Biochemist: The target is a YbaK/prolyl-tRNA synthetase associated domain-containing protein from Actinoplanes: MESHVHARLFEMLDQSRVEYRLIHHSPGSTTEEASHFRGHPPADAAKSIVLRVRASKKESRFLLAVVPGDRRVDFRRIRTLFSAVDVSFAPLPVAEQLAGSPSGTFMPFTFHPDLDLVVDAGLMDRSEIFFNVGLADRSIAMKPAAYLSLSTPEIAEIAAG

The starting design is a 63-residue minibinder: MRERIKELIQNLEETIEEYLDYLESKGAIPPEEITGGQQEFFDMQLEHIIEKAEELIEKVKAL

What does the site look like?

Structural biologist: The target offers hydrophobic side chains at F75, F89 and L92, along with strand backbone that can form hydrogen bonds. Its charged residues include the basic R52, R54, K57 and R72 and the acidic D86 and E96. All the structures and binding changes here are computed, not measured.

Biochemist: What does E55K do in the binder's second helix?

Structural biologist: It ranks lower, so the starting design remains the parent sequence. The mutation reverses a charge, but neither version has a reliable placement on the target, so contacts cannot explain the loss.

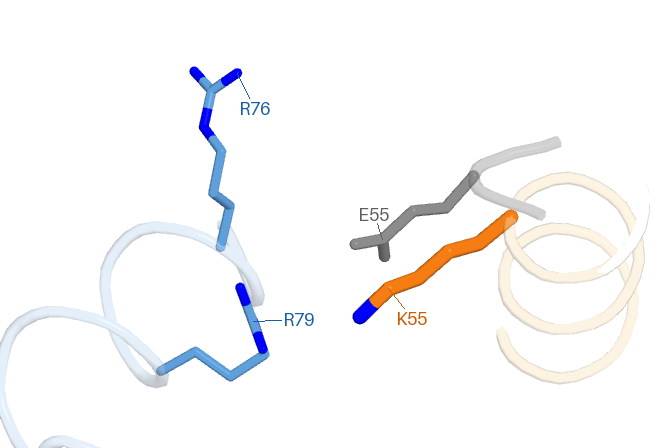
Binder mutation E55K near target R76 and R79, with the old side chain gray, the new one orange and target residues blue. Each close-up shows one of several predicted models, with close polar atoms joined by dashes; the text counts only contacts that most of the models share.

Biochemist: And Q45F, in the same helix?

Structural biologist: That is computed to be neutral and is not kept. The new ring rests against target F89, a reasonable aromatic pairing, but it brings no advantage over the glutamine design, whose placement is uncertain.

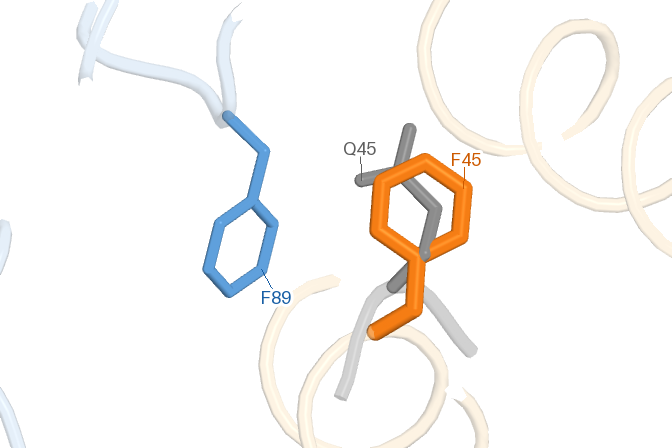
Binder mutation Q45F with target F89.

Biochemist: What about Q10D in the first helix with E40L in the second?

Structural biologist: The mutant ranks about the same, and both mutations are dropped. One helix gains an acid and the other trades one for a hydrophobic side chain, yet the binder still has no settled position.

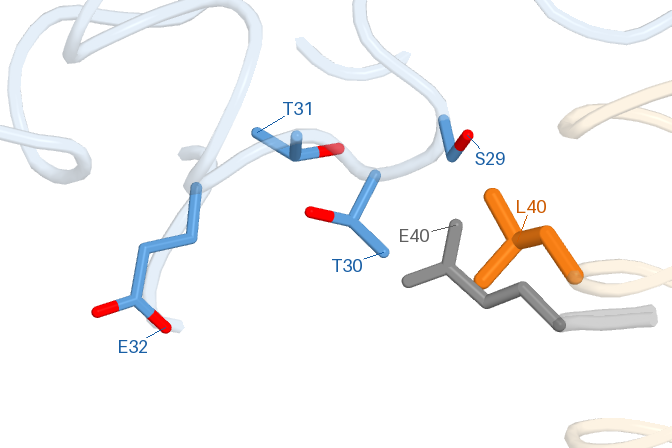
Binder mutation E40L with target S29, T30, T31 and E32.

Biochemist: How does N11M fare?

Structural biologist: It makes no appreciable difference and is set aside. Replacing a polar amide in the first helix with flexible, nonpolar methionine leaves the docking unresolved.

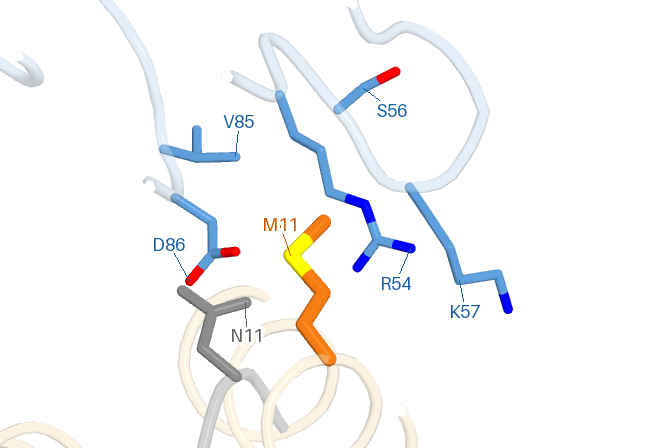
Binder mutation N11M with target R54, K57, V85 and D86.

Biochemist: Suppose the first helix takes E14F and E18Q together.

Structural biologist: The pair is computed to be neutral, so the parent sequence stands. Binder F14 lies against target S88, and the amide of binder Q18 hydrogen-bonds to the backbone of target F89. The starting design offers no dependable contacts for comparison.

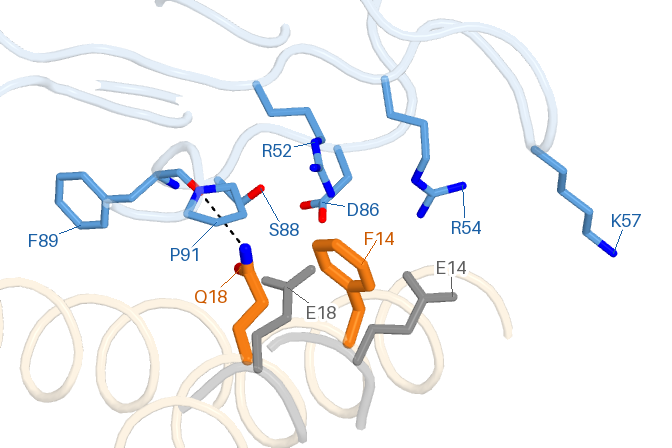
Binder mutations E14F and E18Q with target residues including R54, K57, S88 and F89.

Biochemist: What happens with F41M and K52D, both in the second helix?

Structural biologist: This mutant ranks far higher and becomes the parent sequence. The binder now has a well-defined position, with its M41 against target L92, a good hydrophobic match. Binder D52 makes no persistent target contact. With both changed at once, this comparison cannot assign the credit.

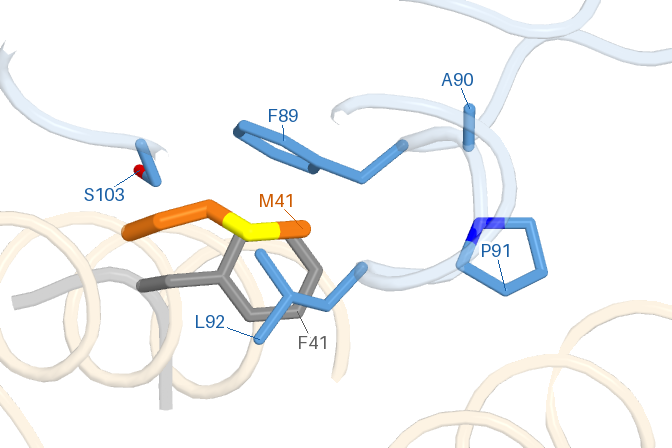
Binder mutation F41M with target F89, A90, P91, L92 and S103.

Biochemist: And if D52K puts the lysine back?

Structural biologist: The reversal is computed to be strongly unfavorable, so D52 stays. The defined placement disappears, showing that M41 is not enough alone. Since the aspartate has no steady partner on the target, it may act through overall charge or the binder's own fold, but that is an inference.

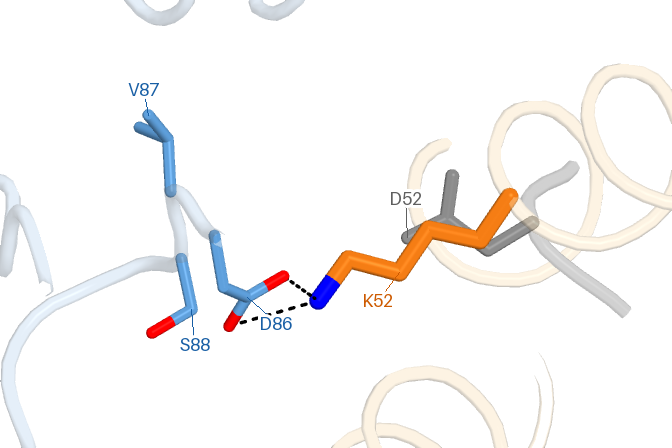
Binder mutation D52K with target D86, V87 and S88.

Biochemist: What do Q45W and E51D do in that helix?

Structural biologist: Together they rank far lower and are discarded. In the parent sequence, Q45 sits against target F89 and E51 forms a salt bridge with target R72, whereas the mutant cannot be placed reliably. Tryptophan may be too bulky, or aspartate too short to reach the arginine; the two effects are not separated.

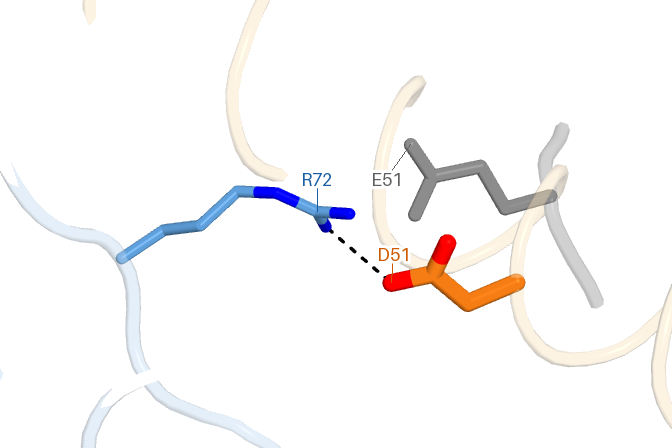
Binder mutation E51D with target R72.

Biochemist: How about I29V, in the binder's loop?

Structural biologist: It ranks much lower, and isoleucine is retained. I29 only grazes target L92, yet removing one carbon leaves the docking uncertain. So slight a contact hardly explains the loss. Perhaps isoleucine helps the loop position the two helices.

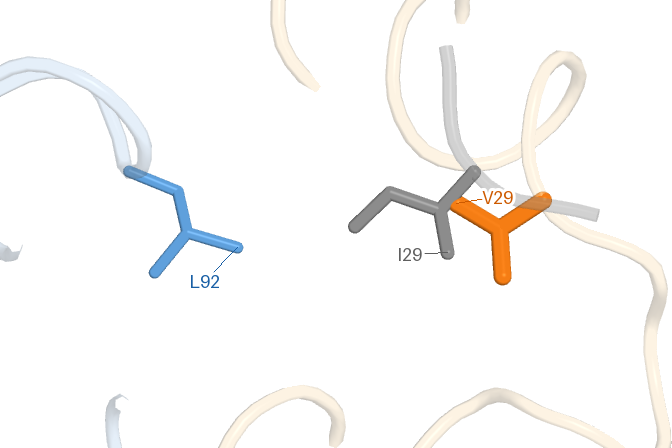
Binder mutation I29V with target L92.

Biochemist: What comes of D21E in the first helix?

Structural biologist: It is computed to be favorable and joins the parent sequence. Both acids form a salt bridge with target R52 and lie against target P91, so the partners are unchanged. Glutamate's extra methylene may let the charges meet with less strain.

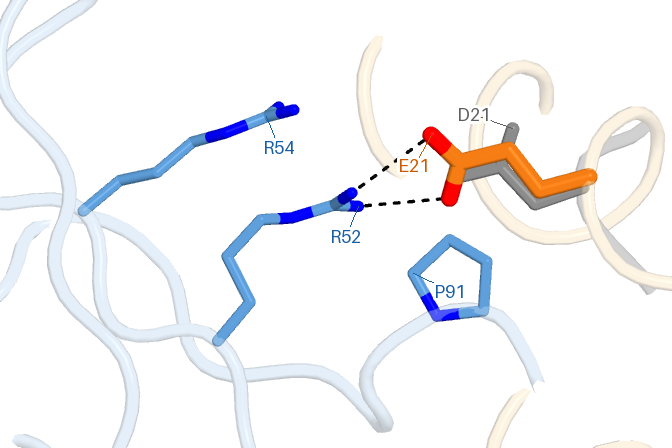
Binder mutation D21E with target R52, R54 and P91.

Biochemist: With E21 in place, what does D52K do?

Structural biologist: Again it ranks far lower, and D52 is kept. The aspartate still lacks a lasting target contact, and lysine still costs the binder its defined position. The gain in the first helix does not compensate.

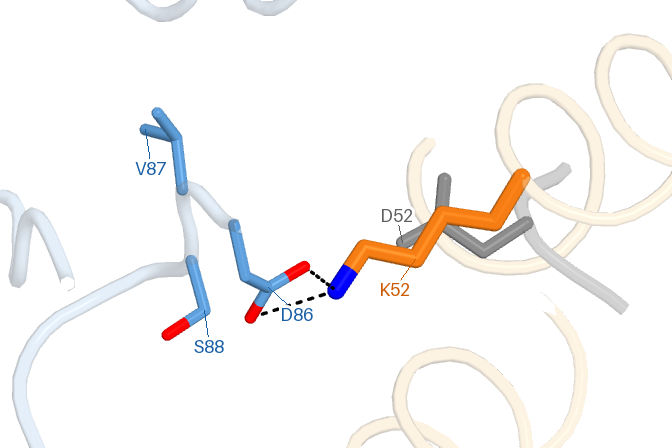
Binder mutation D52K beside target D86, V87 and S88.

Biochemist: What about M41Y in the second helix?

Structural biologist: Tyrosine ranks higher and is carried forward. Where methionine touched target L92, the ring nestles among target F89, L92 and A95, and the residue hydrogen-bonds to the backbone of target V50 and A90. Binder G37 also gains a backbone-to-backbone hydrogen bond with target S29. The pocket appears to suit a hydrophobic ring with a polar tip, and the original phenylalanine lacks that hydroxyl.

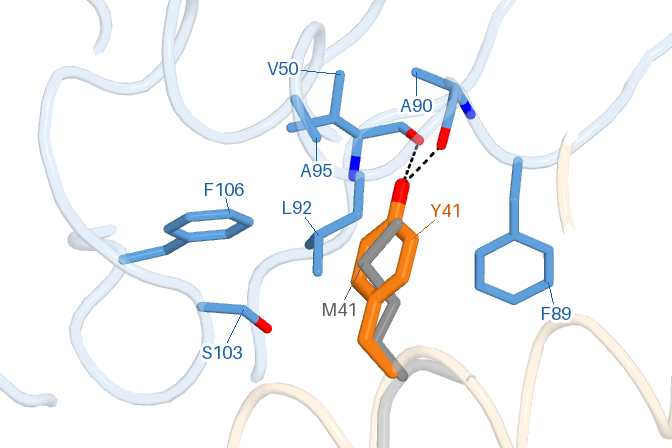
Binder mutation M41Y with target V50, F89, A90, L92 and A95.

Biochemist: And E14N in the first helix with H48Y in the second?

Structural biologist: The ranking holds level, and neither is adopted. Binder N14 keeps the contact with target D86 while removing a like-charge pairing. Binder H48 lies against target F75 and F89 and hydrogen-bonds to the V87 backbone. Tyrosine keeps those aromatic neighbors, adds packing against target R72, and hydrogen-bonds instead to R72 and the V73 backbone. Meanwhile, binder E55 loses its salt bridge to target R76, so gains and losses may cancel.

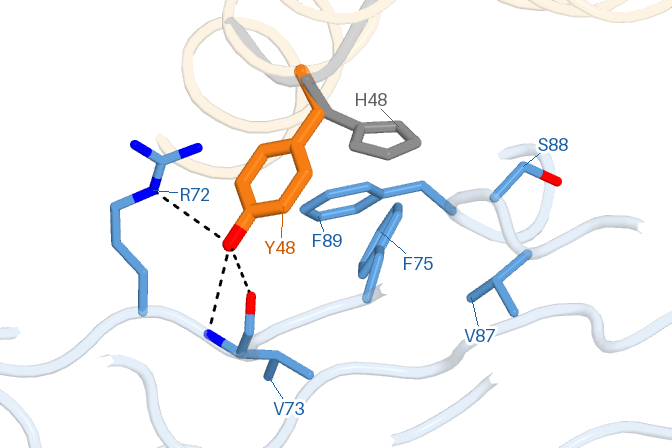
Binder mutation H48Y with target R72, V73, F75, V87 and F89.

Biochemist: How do Q10E and I50M fare, one in each helix?

Structural biologist: They are computed to be neutral and are left out. Binder Q10 has no regular partner, while E10 reaches target K57 and forms a salt bridge. Binder position 50 makes no steady contact with either side chain. The bridge from binder E55 to target R76 is lost here too, possibly offsetting the new one.

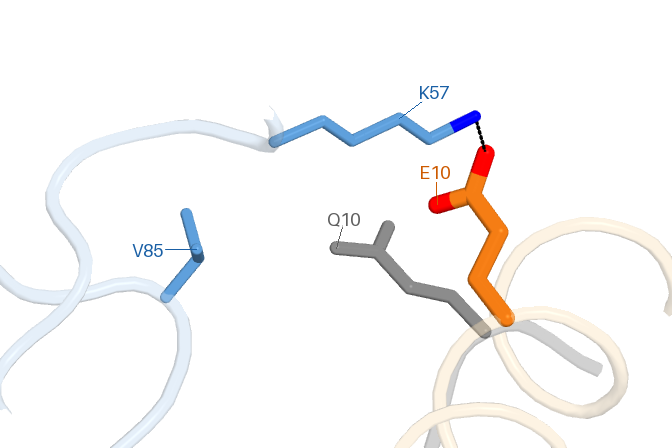
Binder mutation Q10E with target K57 and V85.

Biochemist: What does E14F do by itself?

Structural biologist: It is computed to be favorable and enters the parent sequence. Glutamate put a negative charge beside target D86; phenylalanine removes it and spreads across target R54, K57, V85 and D86. Arginine and lysine have long hydrocarbon stems on which a ring can rest. Asparagine also removed the charge without a gain, which suggests that the packing matters, although H48Y clouds that comparison. E14F brought no gain earlier alongside E18Q, so its value seems to depend on the rest of the binder.

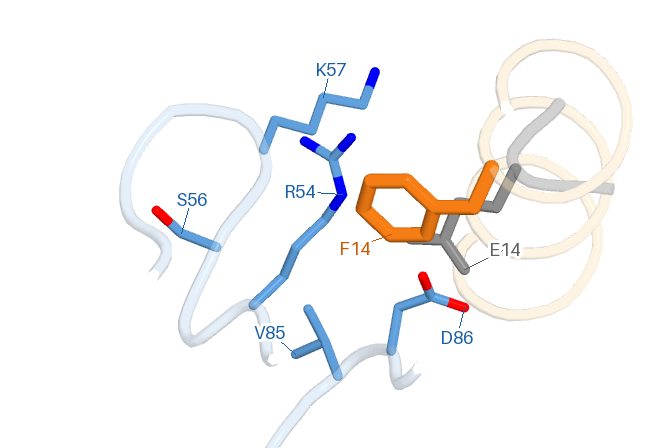
Binder mutation E14F with target R54, K57, V85 and D86.

Biochemist: And G36N, near the start of the second helix?

Structural biologist: It ranks about the same, so glycine stays. Glycine brushes target S29 and T30, whereas asparagine contacts and hydrogen-bonds to target E33. However, binder E40 loses a hydrogen bond to target T31, which looks like an even trade.

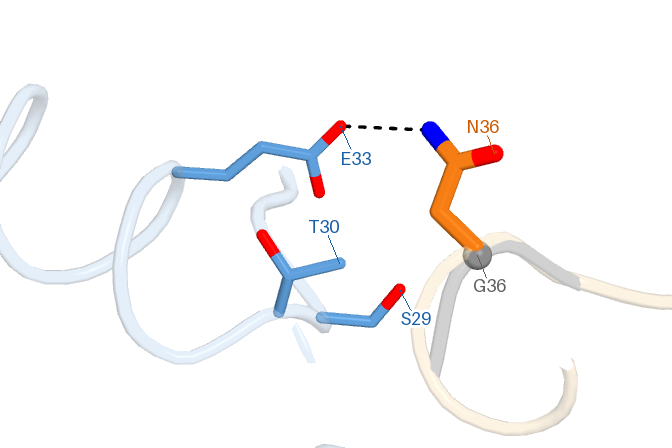
Binder mutation G36N with target S29, T30 and E33.

Biochemist: What is the effect of Q45D?

Structural biologist: The ranking is essentially unchanged, and glutamine remains. Both side chains lie against target F89, though binder Y41 loses its contact with target S103 in the mutant. This second-helix position apparently tolerates a smaller, charged residue without profiting from it.

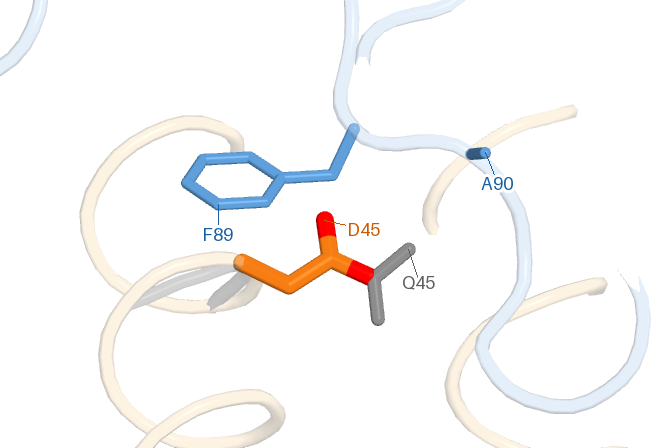
Binder mutation Q45D with target F89 and A90.

Biochemist: How does Q10E do alone?

Structural biologist: It is computed to be neutral and is not taken up. Glutamine skims target K57 and V85, and glutamate only skims K57. The salt bridge seen earlier does not recur, suggesting that this position lies at the fringe of the interface.

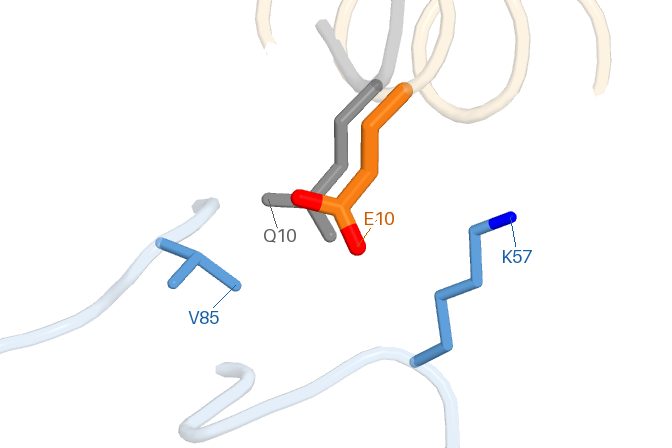
Binder mutation Q10E beside target K57 and V85.

Biochemist: Which design is best overall?

Structural biologist: The one carrying E14F, D21E, F41Y and K52D, with position 41 reached by way of methionine. It ranks far higher than the start and has a confidently predicted interface: MRERIKELIQNLEFTIEEYLEYLESKGAIPPEEITGGQQEYFDMQLEHIIEDAEELIEKVKAL

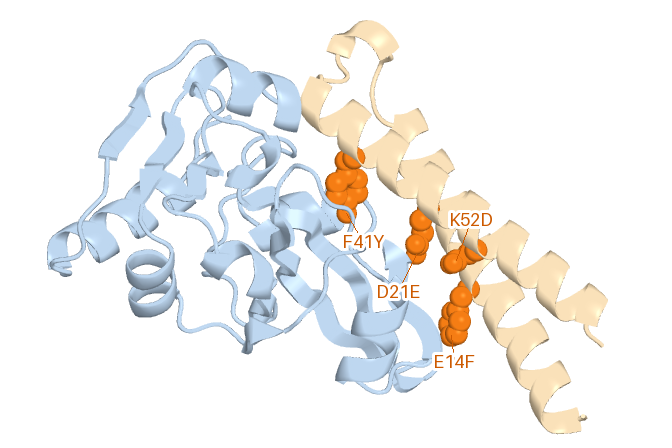
The whole final complex, with the target pale blue, the binder pale orange and the side chains that differ from the start as orange spheres.

Biochemist: So what does this target want from a binder?

Structural biologist: The predictions favor packing around target F89 and L92, flanked by acids that meet the target's basic residues. At binder position 41 they prefer tyrosine, which combines hydrophobic contact with hydrogen bonds to the target backbone. Binder F42, M44, Q45 and H48 add packing around it. At binder position 14 they favor phenylalanine over an acid beside target D86.

Among the polar contacts, binder E13, E17 and E21 pair with target K57, R54 and R52 respectively, with glutamate preferred to aspartate at 21. Binder E47 and E51 both pair with target R72, while binder E18, Q38 and E40 hydrogen-bond to the target's F89 backbone, E96 and T31. Most of these are modelled contacts whose individual worth is untested.

The predictions also strongly favor aspartate over lysine at binder position 52, even though it ends up near the like-charged target D86. They argue against valine at binder position 29 and against combining W45 with D51. New polar contacts from binder positions 10, 36 and 48 bring no predicted gain in mutants that lose a contact elsewhere, so each mutation is best judged across the whole interface.